The target was a bacterial aldo/keto reductase, with this sequence: ALGLGTWPMKDEEAERAVRAALETGYRLIDTATNYRNETGVGRGVASAGLPREEIVVTTKLPGRHHGYEETLASFEESRRRLDLAYVDLYLIHWPLPRVDKYVDSWRAMIKLRESGLVRSIGVSNFTPEHIERLERETGVLPSVNQIELHPLFPQDELRA

The starting design was a 65-residue minibinder: MVRVRKFGNYTLIIFEGRERAIIDVYDPHGMLVMTFYINLDRPDILRIVLLHAEGEILKREAAEQ

The site was formed mostly by strands of the target. The binder's fourth strand, roughly V33 to N39, paired through backbone hydrogen bonds with the target's S143 to L149. The binder's helix lay across neighboring strands, meeting the target's greasy L2, L4, L28 and V56, then its polar D30, K60, Q146 and E148, and finally its W7 and Y35. All structures and binding outcomes here were in silico predictions, based on a model's judgment of the interface rather than on measurement. Each round made swaps in the working design, the best binder up to that point, and was compared with it.

Round 1 made V33I, L51V and L58Y, and predicted binding was weaker. In the binder's helix, L51 had rested against target A1, L2 and L28, but the shorter valine reached only L28. I33 kept the strand's backbone bond to target L149, and Y58 added target G5 to its contact with L4. Thinner packing around target L2, which binder F7 also left, was a plausible cost.

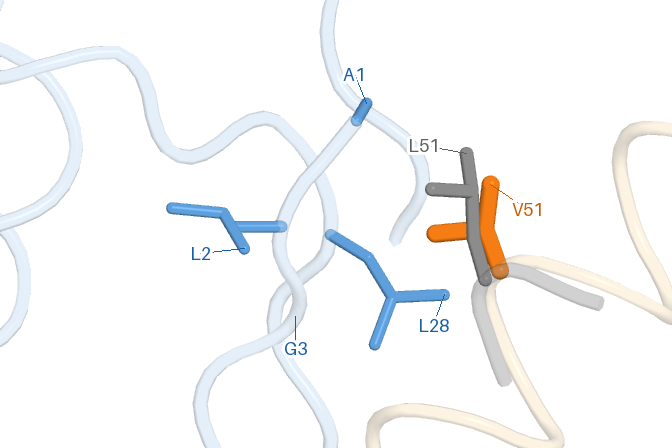
L51V near target A1, L2, G3 and L28, with the old side chain in gray, the new one in orange and target residues in blue. Here and below, any dashes link polar atoms that lie close in one sampled model; the description keeps to bonds found in a majority of the models.

Round 2 paired V33Y with L51F, a combination predicted to be harmful. Y33 preserved the backbone bond to target L149, while F51 touched target A1 and L28 but missed L2. A flat, rigid ring may have fitted this patch less well than leucine, although the two swaps could not be separated.

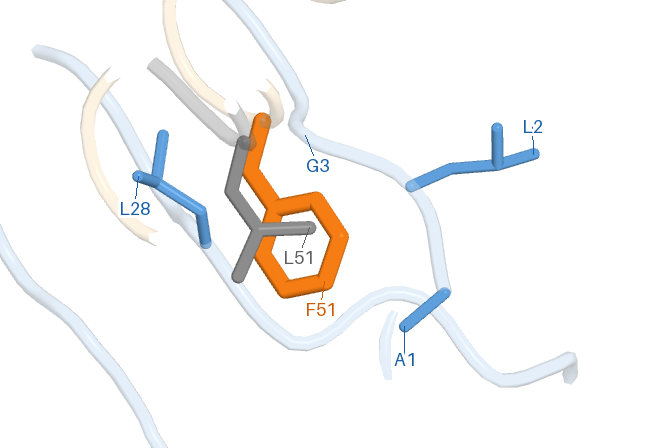
L51F beside target A1, L2, G3 and L28.

In round 3, M34I and R60Q left predicted binding about the same. On the pairing strand, M34 had lain against target E148, whereas isoleucine only grazed target Q146 and I147. Binder position 60 had no lasting contact in either form. The methionine's packing seemed dispensable, but neither swap was kept.

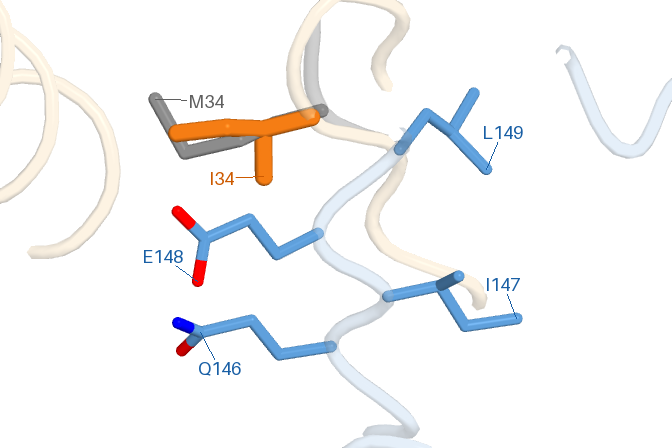
M34I alongside target Q146 to L149.

Round 4 combined F7M, I38W and G55I, and predicted binding weakened. The binder's first strand lost its contact with target L2 when F7 became methionine. W38 settled against target V144, and I55 against target G3, L4 and G5, but binder F36 came off V144, and binder N39 and D41 stopped packing against target S143. The added bulk may have displaced contacts that already fitted.

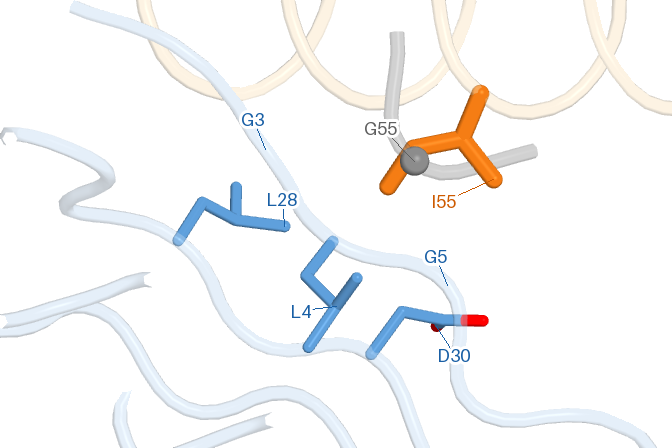
G55I with target G3, L4, G5, L28 and D30.

V33M, T35V and L51T, in round 5, were together predicted to be harmful. Both strand swaps retained their backbone bonds. The small, polar T51 touched target G3 and L28 but gave up A1 and L2. Farther along the helix, binder E56 lost its salt bridge to target K60 and binder K59 its hydrogen bond to target Y35, suggesting a less well seated helix.

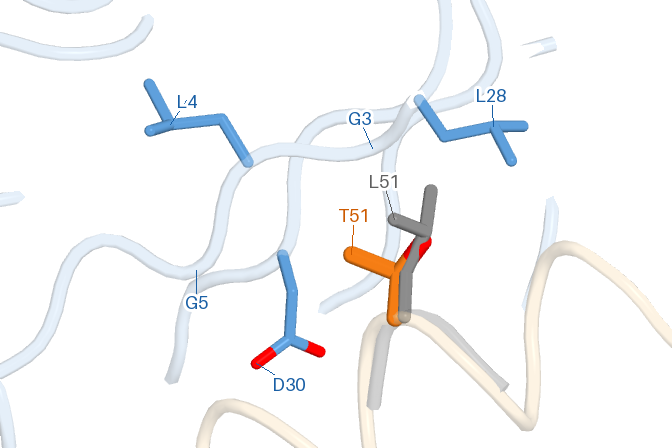
L51T near target G3, L4, L28 and D30, with the old binder laid onto the new pose.

Round 6 brought L32V, F36Q and E56V, with weaker predicted binding. V32, in the loop before the pairing strand, no longer reached target L149. Q36 hydrogen-bonded to target Q146 but abandoned the phenylalanine's packing on V144. Valine at binder position 56 could make neither the glutamate's salt bridge to target K60 nor its hydrogen bond to Q146. Any of these losses could have mattered.

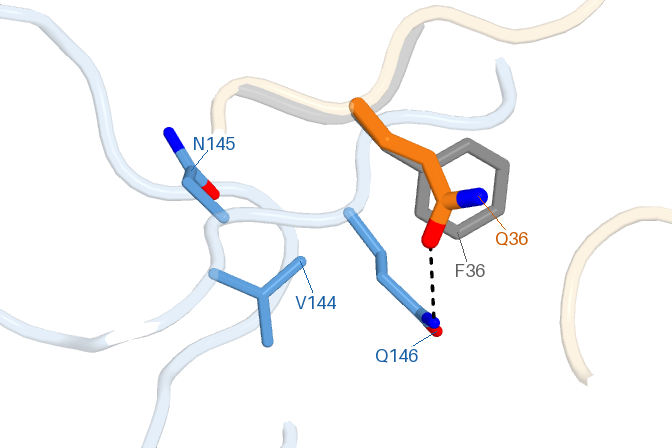
F36Q next to target V144, N145 and Q146.

Round 7 introduced N9R, M34I and T35I, and predicted binding was stronger. I35 kept the backbone bond to target I147 and added packing against L149, which neither threonine nor the earlier valine had made. Isoleucine suits a strand and offers more hydrophobic surface, making it the likeliest contributor, though it was not tested alone. R9 found no steady partner, and I34 again only brushed the target. Binder K59 gained a salt bridge to target D30, while binder E56 lost its own to target K60. All three swaps entered the working design.

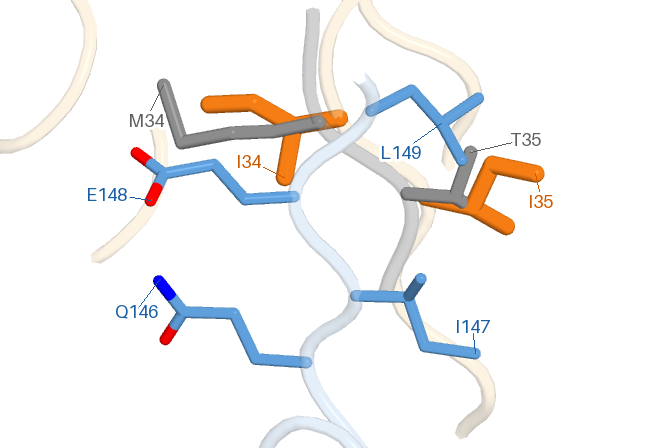
T35I and M34I along target Q146 to L149.

Round 8, with F7W, R42K and I48L, lowered predicted binding. W7 in the binder still met target L2. In a binder loop, K42 hydrogen-bonded to the backbone of target R119, where arginine had packed against that residue, and in the helix L48 added target L89 to its contact with V56. Binder K59 lost its bridge to target D30, but these modest changes did not clearly explain the result.

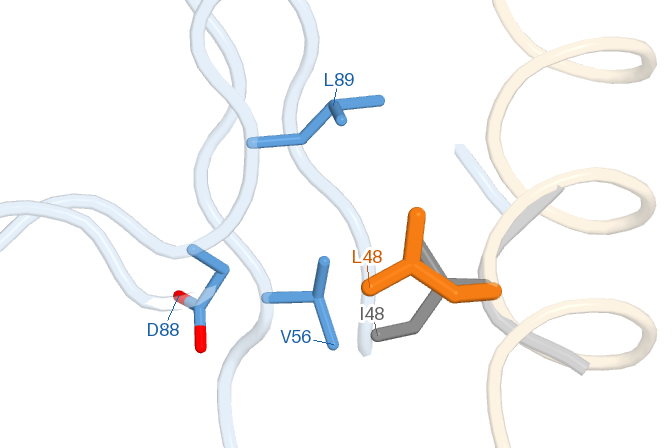
I48L near target V56, D88 and L89.

Round 9 tried L50T with R60Q, and the pair was predicted to be helpful. Binder position 50 had no steady contact before or after. Binder R60 had by now formed a salt bridge with target E148, which glutamine gave up, only skimming target H150 and L152. Elsewhere, binder R5, H52 and E54 gained contacts with target A1, T58 and L2, respectively, and binder K59 switched its bridge from target D30 to E148. The benefit may have come indirectly, through a resettled helix. Both swaps were carried forward.

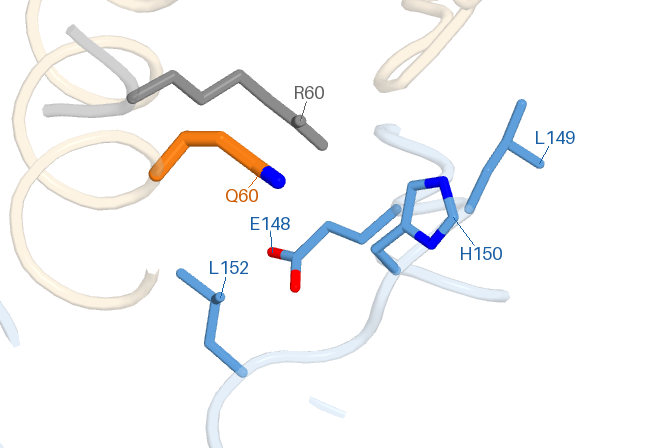
R60Q beside target E148, L149, H150 and L152.

Round 10 made the helix swaps E54T, E56K and A62L, and predicted binding was far weaker. The model could no longer place the binder reliably. E54 had hydrogen-bonded to the backbone of target G3, A62 had touched target W7, and E56 had regained its bridge to target K60. A lysine facing that lysine could have turned attraction into repulsion, despite the acidic target residues nearby.

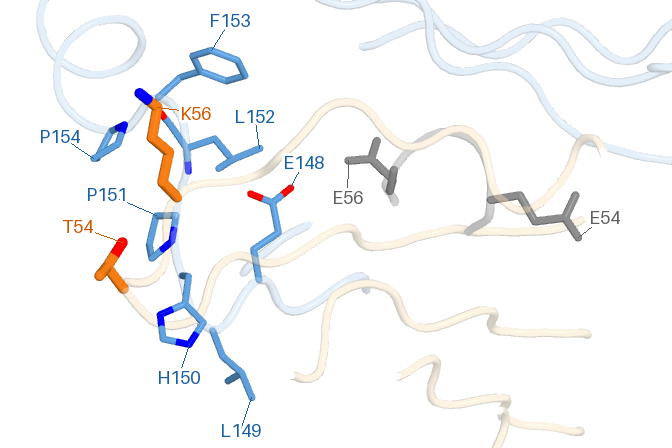
E56K and E54T with target E148 to P154, the variant laid onto the earlier design's pose.

D41N, E54I and E56M, in round 11, were predicted to be very harmful. N41 kept its loop's hydrogen bond to target S143. I54, however, lost the bond to the backbone of target G3, and M56 lost both the bridge to target K60 and the bond to Q146. Neither hydrophobic replacement made much contact, suggesting that these helix positions needed polar groups.

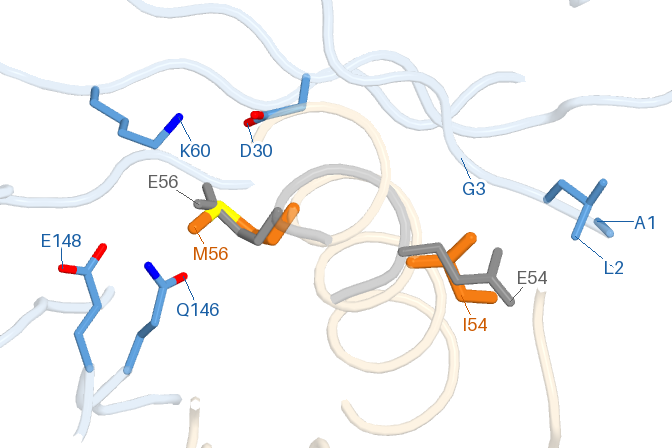
E56M and E54I with target L2, G3, K60, Q146 and E148.

Round 12 applied F36M, L51A and E56D, and predicted binding fell sharply. No dependable arrangement of the complex emerged. The swaps removed the ring that had covered target V144 and most of the side chain that had met target A1, L2 and L28. Aspartate preserved the charge at binder position 56 but may have been too short for target K60 and Q146.

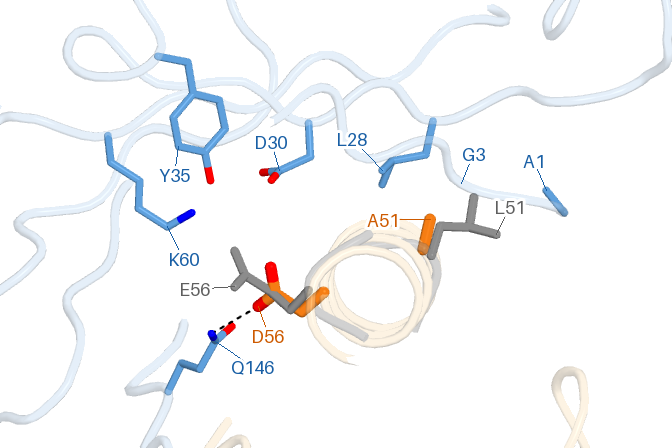
E56D and L51A with target A1, L28, D30, K60 and Q146.

With L32Y, K59P and A63G in round 13, predicted binding was much weaker. The binder's position became uncertain. L32 had touched target L149, K59 had engaged target W7, Y35 and E148, and A63 had also met W7. Proline and glycine both tend to destabilize helices, so the end of the helix may have frayed as well as losing those side chains.

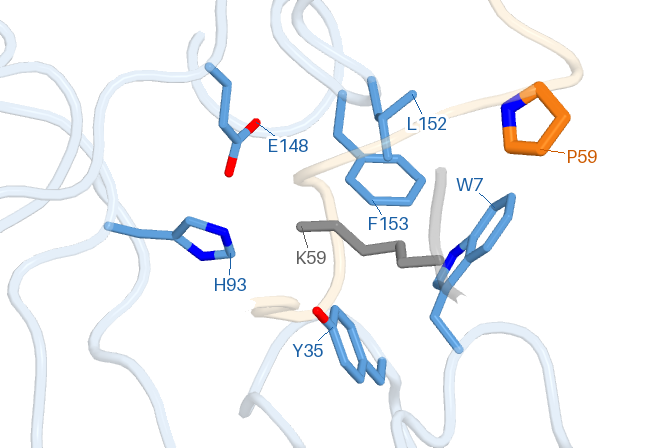
K59P near target W7, Y35, E148 and L152, the variant laid onto the earlier design's pose.

Round 14 made D24N and D27N, which strengthened predicted binding. These positions, in the binder's third strand and an adjoining loop, had no steady target contact before or after. Removing two negative charges might have affected the fold or longer-range electrostatics, but the contacts offered no explanation. Both swaps joined the working design.

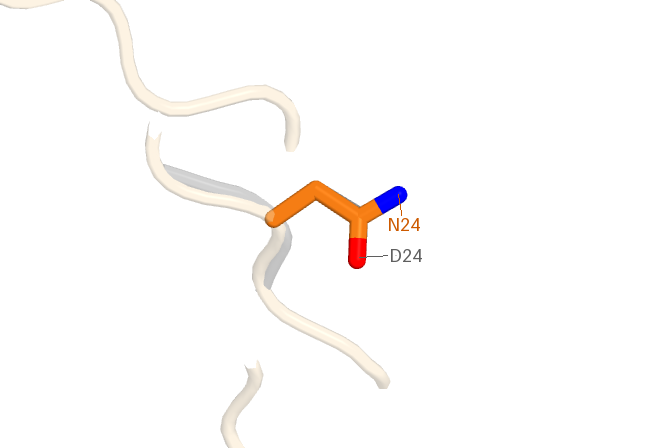
D24N, with no target residue close enough to be drawn.

Round 15 put in I35W, R42W and V49Y, and the set was predicted to be severely harmful. The model found no convincing way to seat the binder. I35 had packed against target L149, R42 against target R119, and V49 against target V144. Large aromatic rings at these positions may have crowded the paired strands and the helix beside them.

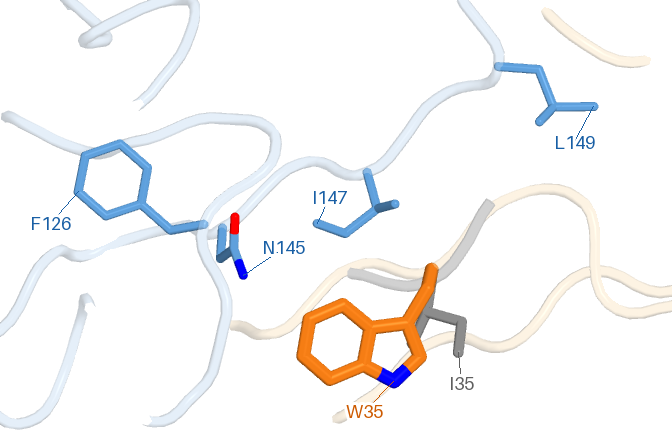
I35W with target F126, N145, I147 and L149.

Round 16 combined Y37S, L58Q and A62Y, and predicted binding grew stronger. L58 had simply leaned on target L4, whereas Q58 packed against L4 and G5 and hydrogen-bonded to the backbone of G3 and G5. Glycines leave their backbone accessible, which probably suited the glutamine's amide. Y62 traded the alanine's contact with target W7 for P8. S37 kept the backbone bond to target N145 but gave up packing on I147. All three were kept, with their separate contributions unresolved.

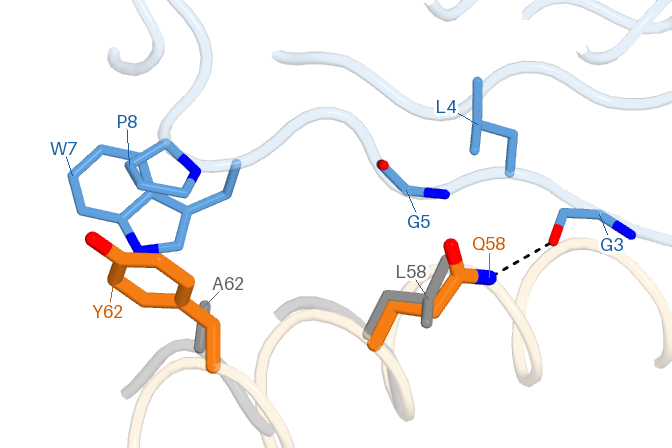
L58Q and A62Y with target G3, L4, G5, W7 and P8.

In round 17, L51Q, H52R and Y62R gave weaker predicted binding. Q51 hydrogen-bonded to the backbone of target A1 but left L2. R52 kept the histidine's bonds to target T58 and Q146 and bridged to D30, yet brought a positive charge close to target K60. R62 added bonds to the backbone of target G5 and W7. The new polar contacts apparently did not offset that repulsion or the loss of packing on target L2, from which binder F7 also withdrew.

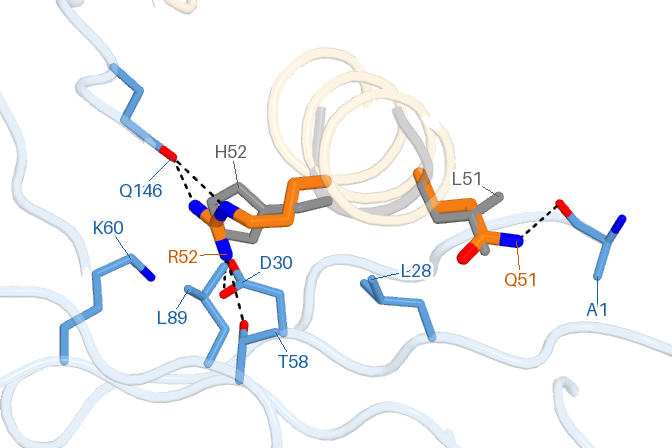
H52R and L51Q with target A1, L28, D30, T58, K60 and Q146.

Round 18 made I34S, L51R and Q58L, and predicted binding was far weaker. S34 gained a hydrogen bond to the backbone of target I147. But R51 left target A1, L2 and L28 for V56, and L58 lost the glutamine's backbone bonds, touching target Y26 instead. Binder R5, F7 and I48 also lost contacts, consistent with the helix and first strand shifting out of place.

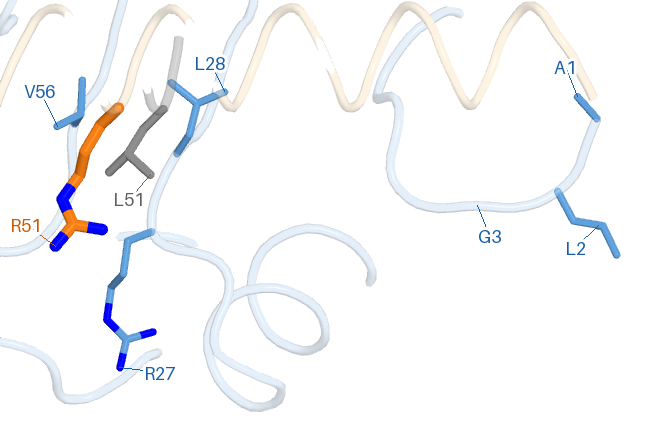
L51R near target A1, L2, R27, L28 and V56.

The best design overall came from round 16 and carried N9R, D24N, D27N, M34I, T35I, Y37S, L50T, L58Q, R60Q and A62Y. Its predicted binding was far stronger than that of the starting design, and its interface was modelled with confidence.

Its sequence was: MVRVRKFGRYTLIIFEGRERAIINVYNPHGMLVIIFSINLDRPDILRIVTLHAEGEIQKQEYAEQ

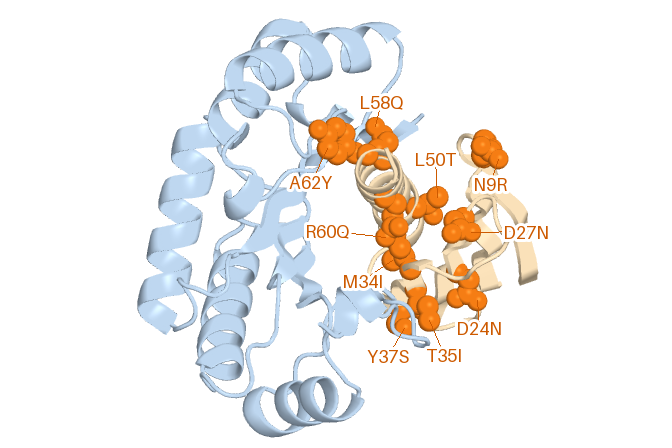
The whole final complex, with the target in pale blue, the binder in pale orange and side chains that differ from the start as orange spheres.

For this target, the predictions favored a strand paired with target S143 to L149 through binder positions 33, 35, 37 and 39, with isoleucine at 35 and leucine at 32 against target L149, and phenylalanine at 36 over target V144. In the helix, they favored leucine at 51 on target A1, L2 and L28, supported by binder F7, and compact hydrophobic residues at 48 and 49. Beyond those, the preferred side chains were polar: histidine at 52 for target T58 and Q146, glutamate at 54 and glutamine at 58 for the backbone around target G3 to G5, glutamate at 56 for target K60 and Q146, and lysine at 59 for target W7 and E148.

Every variant that replaced binder L51 or E56 had weaker predicted binding, although each carried other swaps too. With the same caveat, the predictions argued against bulky rings at binder positions 35, 38 and 49, positive charge near target K60, and proline or glycine late in the helix.